Student: This site mixes greasy side chains with charged ones, many of them positive. How can a binder cover the grease without stranding the charges? The target is an HTH psq-type domain-containing protein from Pleosporaceae.

Target sequence: MTALAKAIAAIDSQDTEGQLSYRTAAKKFSIKVTTLTRRHQNKTQLLAAAAAKRQLLTPPQESELVKYIEKLLDRGLPPSRAIVKNYIAVIVE

Starting minibinder: SMTRTMIIKLVIDIVRDMLSIMQVEQIIAENADEDNEEGKEMIRQLEEEIDRNFEKVDKLFKQL

The predicted pose of the binder on its target:
Amino acid sequence: MTALAKAIAAIDSQDTEGQLSYRTAAKKFSIKVTTLTRRHQNKTQLLAAAAAKRQLLTPPQESELVKYIEKLLDRGLPPSRAIVKNYIAVIVE
Amino acid sequence: SMTRTMIIKLVIDIVRDMLSIMQVEQIIAENADEDNEEGKEMIRQLEEEIDRNFEKVDKLFKQL
Repeated sequence: MTALAKAIAAIDSQDTEGQLSYRTAAKKFSIKVTTLTRRHQNKTQLLAAAAAKRQLLTPPQESELVKYIEKLLDRGLPPSRAIVKNYIAVIVE
Repeated sequence: SMTRTMIIKLVIDIVRDMLSIMQVEQIIAENADEDNEEGKEMIRQLEEEIDRNFEKVDKLFKQL
């Protein structure tokens, strides 16, 4: 893990010292405060974009998921990564 | 031991969680530049969580 990654993890965690400021974390991990600030704010913006753009399943989509999972189980087939990814394509559009 | 109905409900809950995680991963991949180390680390962590959830699904499935 890089010093920058460690500093971001420290800011995001609530350790025994409480929440660290950008300036304190930058000093602790010997990195530029402007670099740390920009990178952490970029992470926060990516998380906000994900929260704004993600979609929940509708009741009909939930019903179809339940039926599909039951069908797989009846055939002795666990849901695969590819199968779950295909349902993301359905939900998003 | 769990009933079939309980196992199905747990599997559905895990799949629902994985759909949410995979959506977040896809959005991050679309919004982060190739050299964005924070986006890469976020994707790595989400991939680990997805792998863990598939392990849970496999274990539940073996109880049927």

Tutor: Every structure and binding effect here is computed, not measured. The binder starts as two helices joined by a loop, with helix 1 along target Leu65, Ile69 and Ile88 and helix 2 against target Pro79 and Arg81. Each trial changes the binder and is compared with the best design so far.

Student: What happens with serine 20 to leucine, glutamate 30 to lysine, glutamate 34 to phenylalanine and glutamine 45 to glutamate?

Tutor: Predicted affinity is higher, and all four carry forward. The pose shifts. Position 20, in helix 1, trades a hydrogen bond to target Arg54 for packing against Leu47, Ala50 and Ala51. The loop's new phenylalanine reaches target Leu46, the new glutamate pairs with target Arg39, and the lysine finds no lasting partner. Added nonpolar contact may help, but no single change can take credit.

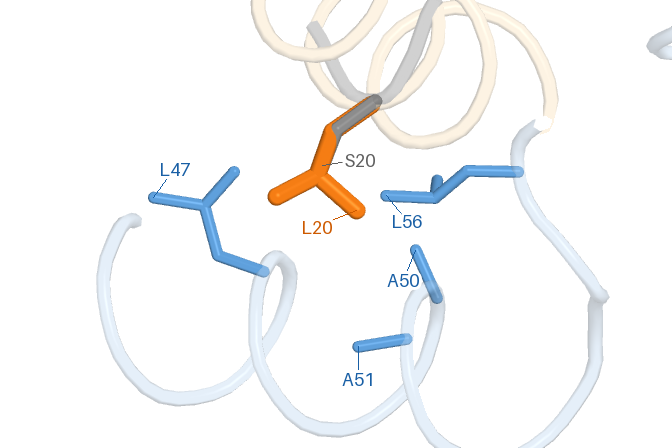
Serine 20 to leucine near target Leu47, Ala50 and Ala51, with the old binder laid onto the new pose, the old side chain gray, the new orange and target residues blue. Dashes in these pictures mark polar contacts in a single prediction; the discussion ignores those that don't recur across predictions.

Student: And arginine 16 to threonine with isoleucine 50 to alanine?

Tutor: A large predicted loss. Threonine gives up arginine's salt bridge to target Glu62, and alanine loses a faint touch on target Lys85. Binder Ile12 and Val15 also shed contacts, so helix 1 may sit less snugly.

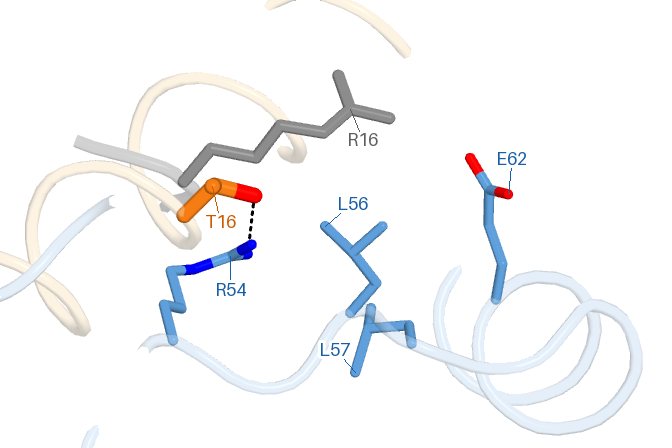
Arginine 16 to threonine near target Arg54, Leu57 and Glu62.

Student: What about arginine 16 to glycine with glutamine 23 to isoleucine?

Tutor: That is predicted to diminish binding. The bridge to target Glu62 goes again, and glycine tends to destabilize helices. Isoleucine keeps target Val92 but exchanges Arg54 for Ala50 and Lys53.

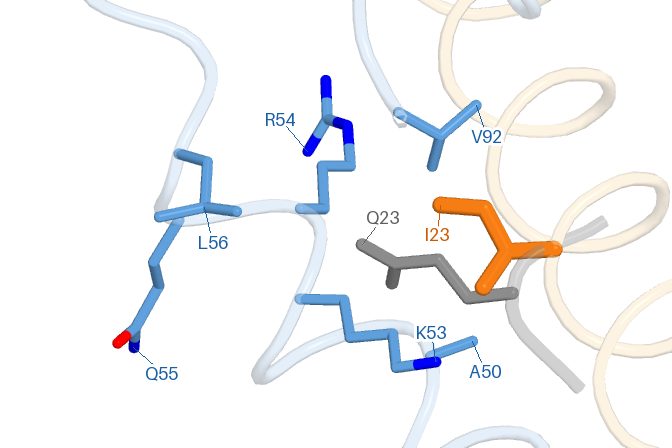
Glutamine 23 to isoleucine near target Ala50, Lys53, Arg54 and Val92.

Student: Leucine 20 to isoleucine with glutamate 37 to methionine?

Tutor: A large predicted gain, so both stay. The pose shifts again: position 20 leaves target Leu47, Ala50 and Ala51 for Lys53 and Leu56, while binder Asp13 pairs with that lysine. Position 37 has no stable contact before or after. The new seating may matter more than either side chain.

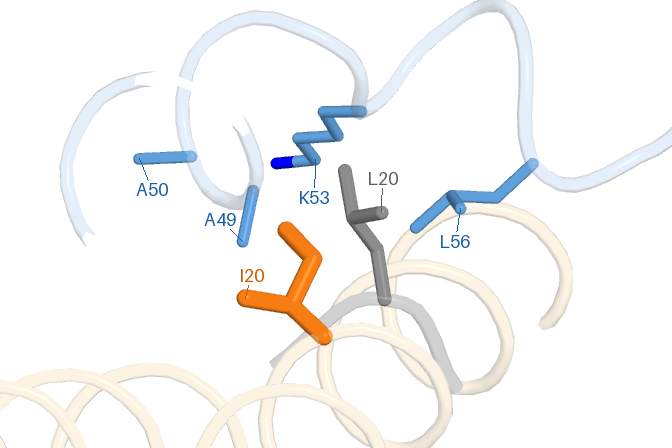
Leucine 20 to isoleucine near target Lys53 and Leu56, with the old binder laid onto the new pose.

Student: Isoleucine 12 to asparagine, aspartate 13 to glutamate, glycine 39 to methionine and phenylalanine 61 to tyrosine?

Tutor: Predicted affinity is lower. Asparagine loses target Glu62 and puts a polar group against greasy Leu65, while glutamate drops the bridge to target Lys53. These costs may outweigh methionine's packing on target Leu46 and tyrosine's hydrogen bonds to the backbone of target Gly76 and Leu77.

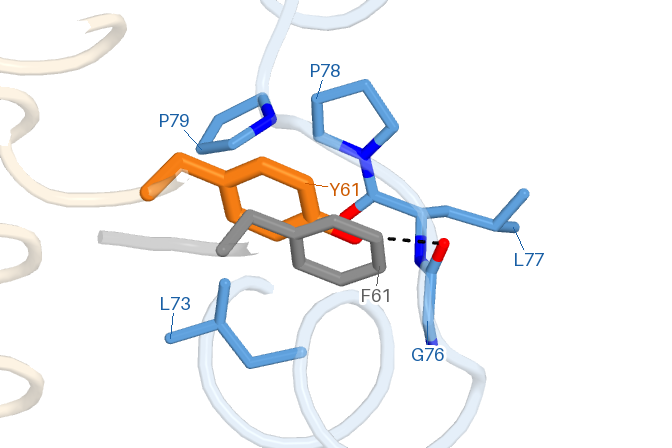
Phenylalanine 61 to tyrosine near target Leu73, Gly76, Leu77 and Pro78.

Student: Suppose we take isoleucine 20 to leucine and phenylalanine 34 to glutamate.

Tutor: This design is predicted to bind more tightly and becomes the best design so far. Leucine keeps target Lys53 and Leu56 and adds Ala49 and Ala50, whose small side chains leave it room. Binder Arg16 gains a hydrogen bond to target Arg54's backbone. Glutamate gives up the ring's contacts with target Arg39 and Asn42, so leucine's fit in this pose is a plausible, though unisolated, cause.

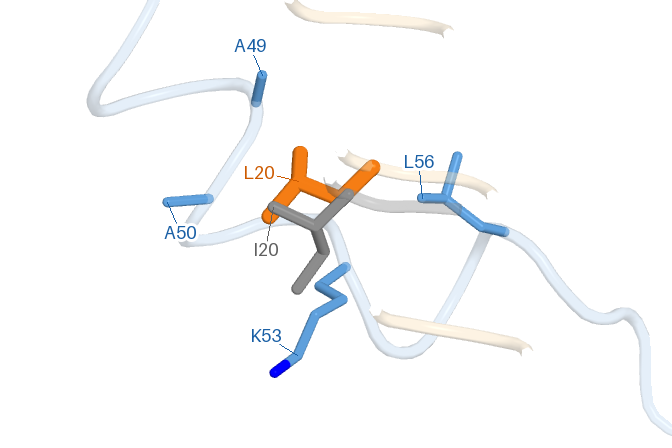
Isoleucine 20 to leucine near target Ala49, Ala50, Lys53 and Leu56.

Student: Leucine 19 to valine with methionine 42 to tryptophan?

Tutor: A predicted loss. The shorter valine holds target Leu56 but no longer reaches Leu57. Tryptophan, in helix 2, meets the same target Leu46 and Ala50 as methionine, so its bulk buys no new partner, and binder Glu38 loses its bridge to target Arg39.

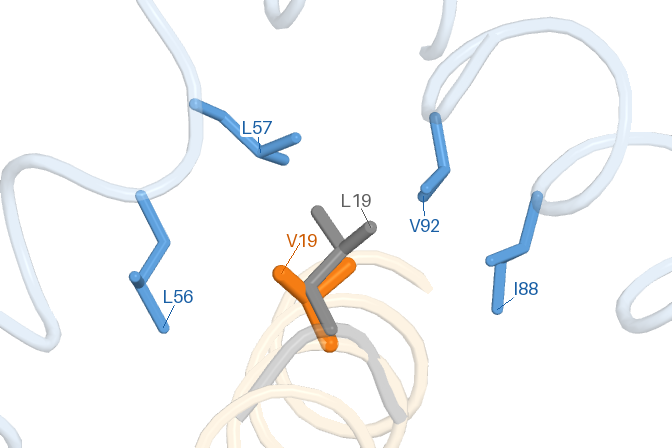
Leucine 19 to valine near target Leu56 and Leu57.

Student: Aspartate 17 to glutamate with glutamate 38 to tyrosine?

Tutor: Predicted affinity is far lower, with no reliable placement of the binder. The original residues form salt bridges with target Lys53 and Arg39, respectively. Disturbing both may be costly, but without a trustworthy structure the cause stays uncertain.

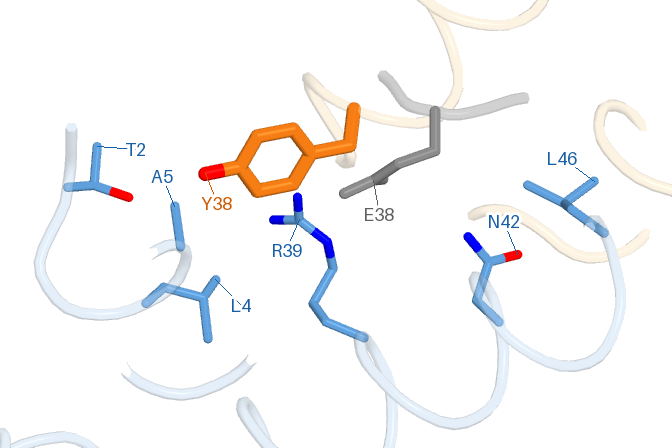
Glutamate 38 to tyrosine near target Arg39, Asn42 and Leu46, with the variant laid onto the earlier pose.

Student: How about leucine 20 to tyrosine with isoleucine 50 to methionine?

Tutor: It is predicted to bind more weakly. Tyrosine keeps leucine's partners and adds hydrogen bonds to the backbone of target Leu46 and Ala50, while position 50 still only grazes target Arg81. Binder Asn36 loses its hydrogen bond to target Asn42, but the contacts don't clearly explain the result.

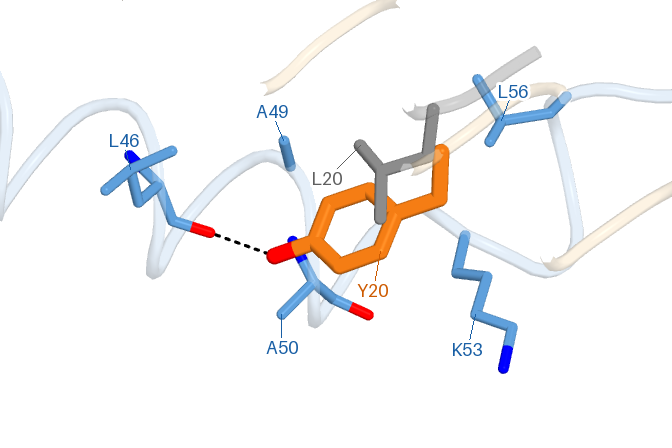
Leucine 20 to tyrosine near target Leu46, Ala50, Lys53 and Leu56.

Student: Aspartate 17 to asparagine, leucine 20 to alanine, isoleucine 27 to threonine and isoleucine 50 to valine?

Tutor: Predicted affinity is lower. Asparagine replaces the bridge to target Lys53 with a hydrogen bond to Arg54. Alanine loses target Ala49, Lys53 and Leu56, threonine loses target Gln45, and valine stays marginal. Removing both charge and nonpolar surface from helix 1 probably costs grip.

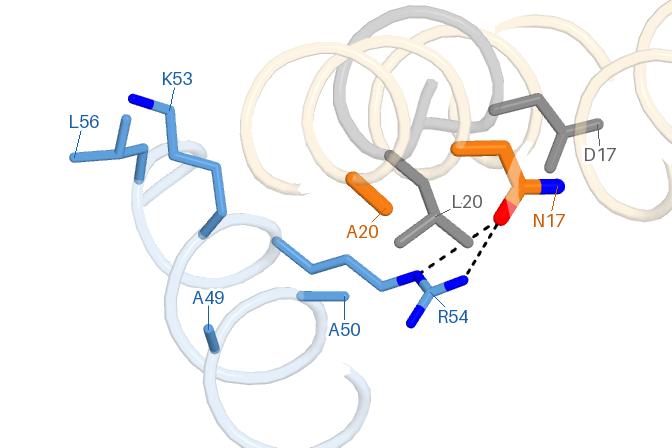
Leucine 20 to alanine and aspartate 17 to asparagine near target Ala50, Lys53 and Arg54.

Student: Arginine 4 to isoleucine, isoleucine 12 to leucine, leucine 20 to isoleucine and glutamate 38 to lysine?

Tutor: Together they are predicted to diminish binding. Position 12 adds target Val66, but position 20 lets go of target Ala49 and Ala50. Positions 4 and 38 lose their salt bridges to target Asp74 and Arg39, and the lysine brings positive charge to an already positive region.

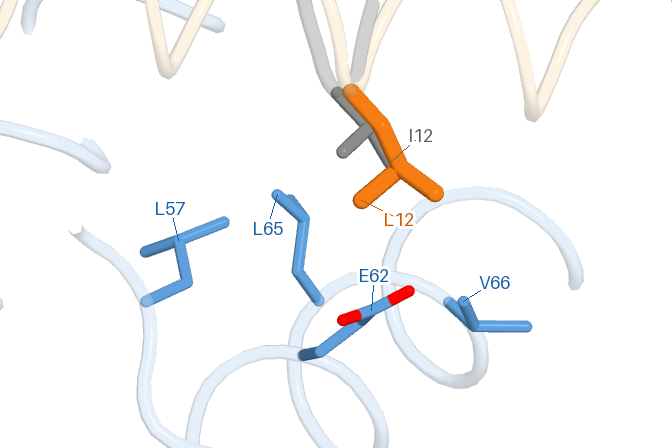
Isoleucine 12 to leucine near target Glu62, Leu65 and Val66.

Student: Arginine 16 to histidine with methionine 22 to tyrosine?

Tutor: Predicted affinity is about the same, so neither is kept. Histidine loses the bridge to target Glu62 and the backbone hydrogen bond, yet still lies against target Lys53, Arg54 and Leu57. In this pose, packing may matter more here than charge. Tyrosine takes over methionine's contact with target Val92.

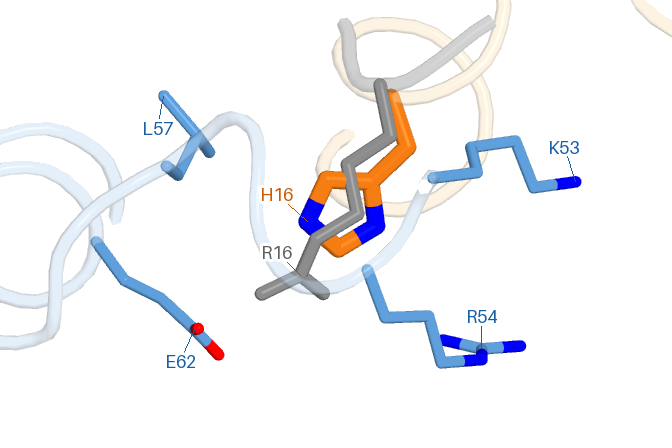
Arginine 16 to histidine near target Lys53, Arg54, Leu57 and Glu62.

Student: Methionine 22 to isoleucine with asparagine 36 to glutamine?

Tutor: Predicted binding hardly moves. Isoleucine only brushes target Val92, and glutamine drops the hydrogen bond to target Asn42. Binder Asp35 replaces Asp33 as the partner of target Arg38, suggesting an adaptable loop.

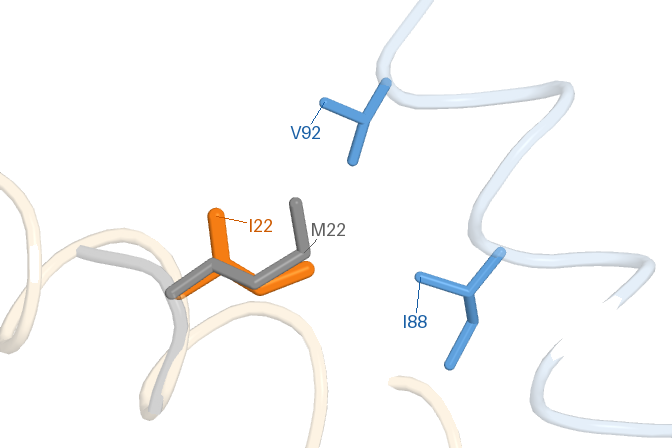
Methionine 22 to isoleucine near target Ile88 and Val92.

Student: Arginine 16 to phenylalanine with phenylalanine 61 to histidine?

Tutor: There is no clear predicted gain or loss. The new phenylalanine forfeits arginine's polar bonds but covers target Lys53, Arg54, Leu56, Leu57 and Glu62, again suggesting that bulk can serve here. Histidine keeps target Leu77 and Pro78 while losing Leu73 and Gly76. The effects could offset each other.

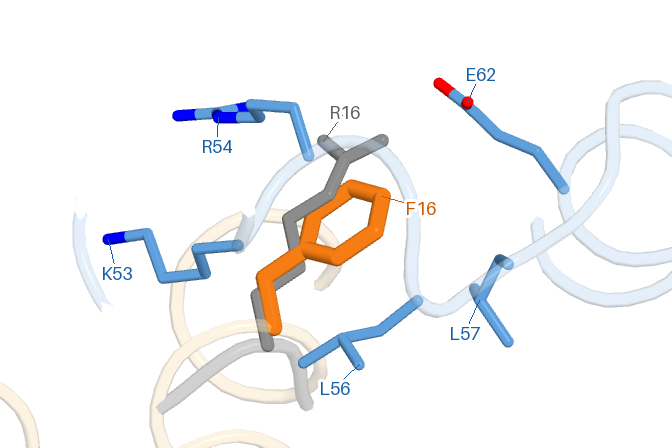
Arginine 16 to phenylalanine near target Lys53, Arg54, Leu56, Leu57 and Glu62.

Student: Aspartate 33 to glutamate, glutamate 38 to tyrosine, glycine 39 to alanine and phenylalanine 54 to tyrosine?

Tutor: Predicted affinity stays level. Positions 33 and 38 lose their bridges to target Arg38 and Arg39, though binder Asp35 picks up the former. Tyrosine 38 meets target Lys43, alanine meets target Leu46, and position 54 loses target Val84. Tyrosine 38 is therefore tolerable in this company, hinting that the change at 17 contributed when the two came together.

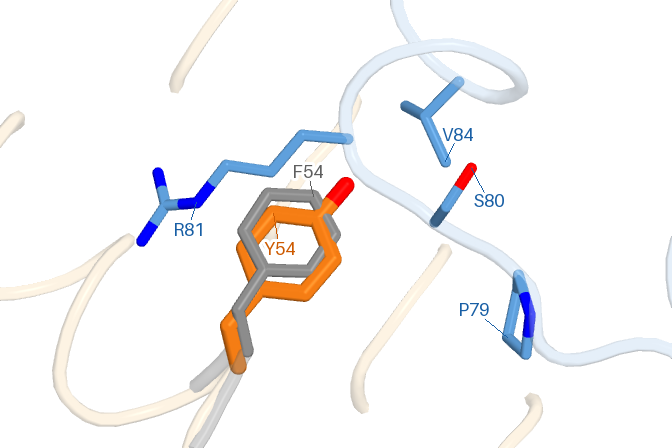
Phenylalanine 54 to tyrosine near target Ser80, Arg81 and Val84.

Student: Glutamine 23 to glutamate with phenylalanine 54 to isoleucine?

Tutor: Again, little changes in predicted binding. Glutamate just skims target Ala49, where glutamine rested, and isoleucine keeps target Arg81 without Ser80 or Val84. The ring at 54 seems dispensable.

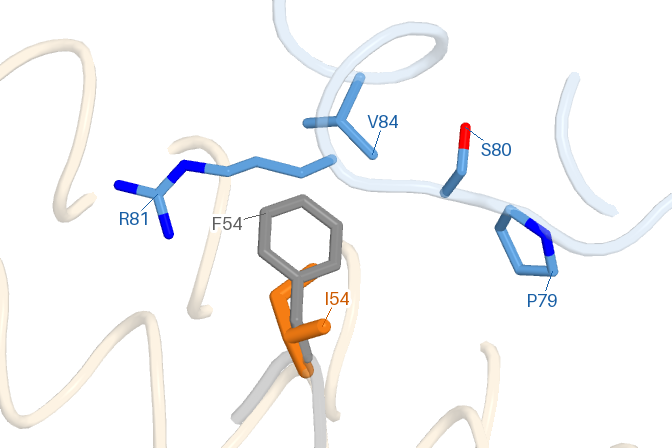
Phenylalanine 54 to isoleucine near target Ser80, Arg81 and Val84.

Student: Valine 15 to tryptophan, aspartate 17 to tryptophan, asparagine 31 to serine and valine 57 to tyrosine?

Tutor: The design is predicted to bind much more weakly. Valine 15 nestles among target Leu57, Leu65 and Ile88; tryptophan keeps only Leu65 and reaches Tyr87 and Ile91, perhaps because it cannot fit. Position 17 swaps its bridge to target Lys53 for packing. Tyrosine trades packing on target Pro79 for a backbone hydrogen bond, and position 31 remains peripheral.

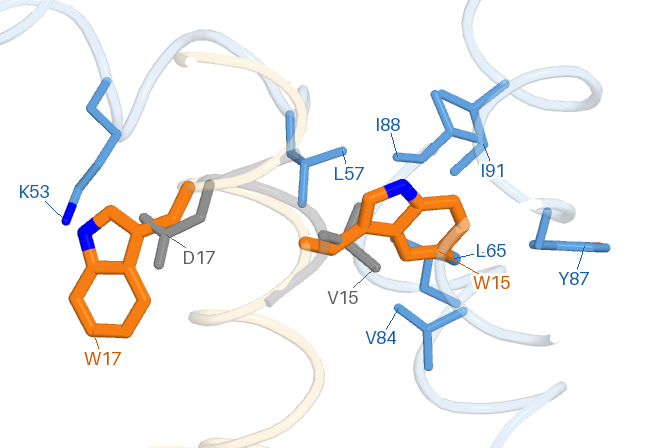
Valine 15 to tryptophan and aspartate 17 to tryptophan near target Lys53, Leu65, Tyr87 and Ile91.

Student: Isoleucine 12 to leucine, aspartate 33 to tryptophan, phenylalanine 61 to tyrosine and leucine 64 to aspartate?

Tutor: Predicted affinity is essentially unchanged. Leucine adds target Val66, tryptophan lies against target Arg38 and Arg39 in place of a salt bridge, and tyrosine hydrogen-bonds to target Gly76's backbone. Aspartate loses only a glancing touch on target Leu73. These swaps largely preserve nonpolar coverage, which may explain the tolerance.

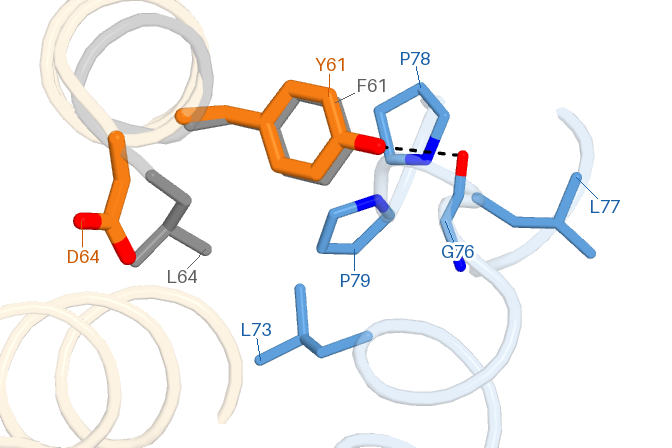
Phenylalanine 61 to tyrosine and leucine 64 to aspartate near target Leu73, Gly76 and Pro78.

Student: Valine 15 to lysine, leucine 20 to proline, methionine 42 to leucine and phenylalanine 54 to isoleucine?

Tutor: A large predicted loss. Lysine loses target Leu57 and brings a charge against greasy Leu65 and Ile88. Proline loses target Ala50 and Leu56 and may distort helix 1. Position 42 loses target Leu46, and 54 again keeps only target Arg81. Since that isoleucine is tolerated elsewhere, lysine and proline are the likelier causes.

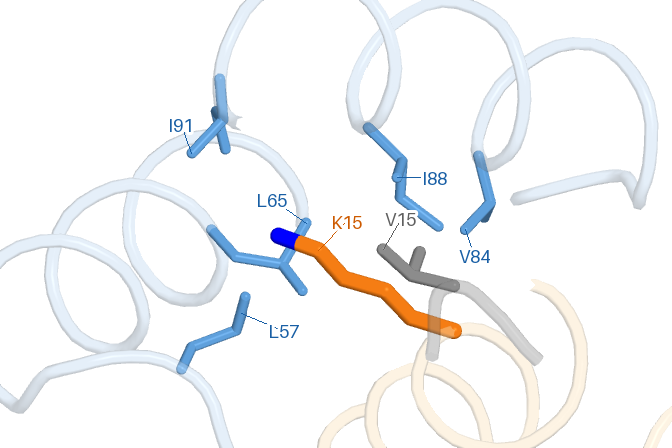
Valine 15 to lysine near target Leu57, Leu65 and Ile88.

Student: Which design is best overall?

Tutor: The one from trial 6, with far higher predicted affinity than the start and a confidently modelled interface. It retains serine 20 to leucine, glutamate 30 to lysine, glutamate 37 to methionine and glutamine 45 to glutamate.

Final sequence: SMTRTMIIKLVIDIVRDMLLIMQVEQIIAKNADEDNMEGKEMIRELEEEIDRNFEKVDKLFKQL

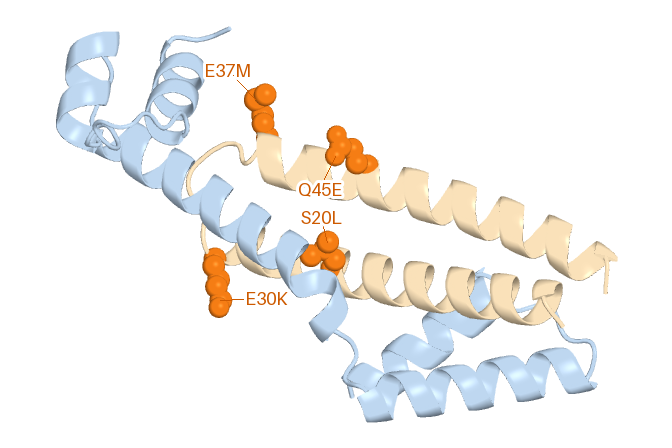
The final complex, with the target pale blue, the binder pale orange and side chains that differ from the start as orange spheres.

Student: So what does this target want?

Tutor: The predictions favor a nonpolar stripe along helix 1, though the changes always come in groups, so each assignment is an inference. That means isoleucine or leucine at 12 against target Leu65, a compact valine at 15 among target Leu57, Leu65 and Ile88, leucine at 19 reaching target Leu56 and Leu57, and leucine at 20 over target Ala49 and Ala50. Position 16 suits a large side chain, whether arginine, histidine or phenylalanine.

Around that stripe, they favor keeping binder Asp17 paired with target Lys53, and perhaps binder Arg4 with target Asp74. Helix 2 covers target Leu46 with Met42 and the target's Pro78 region with a ring at 61. Binder positions 22 and 54 and the loop appear forgiving.

The predictions argue against bulk or charge at 15, small residues at 16, shortening 19, and alanine, tyrosine or proline at 20. Extra hydrogen bonds bring no dependable predicted gain, so preserving the nonpolar fit comes first.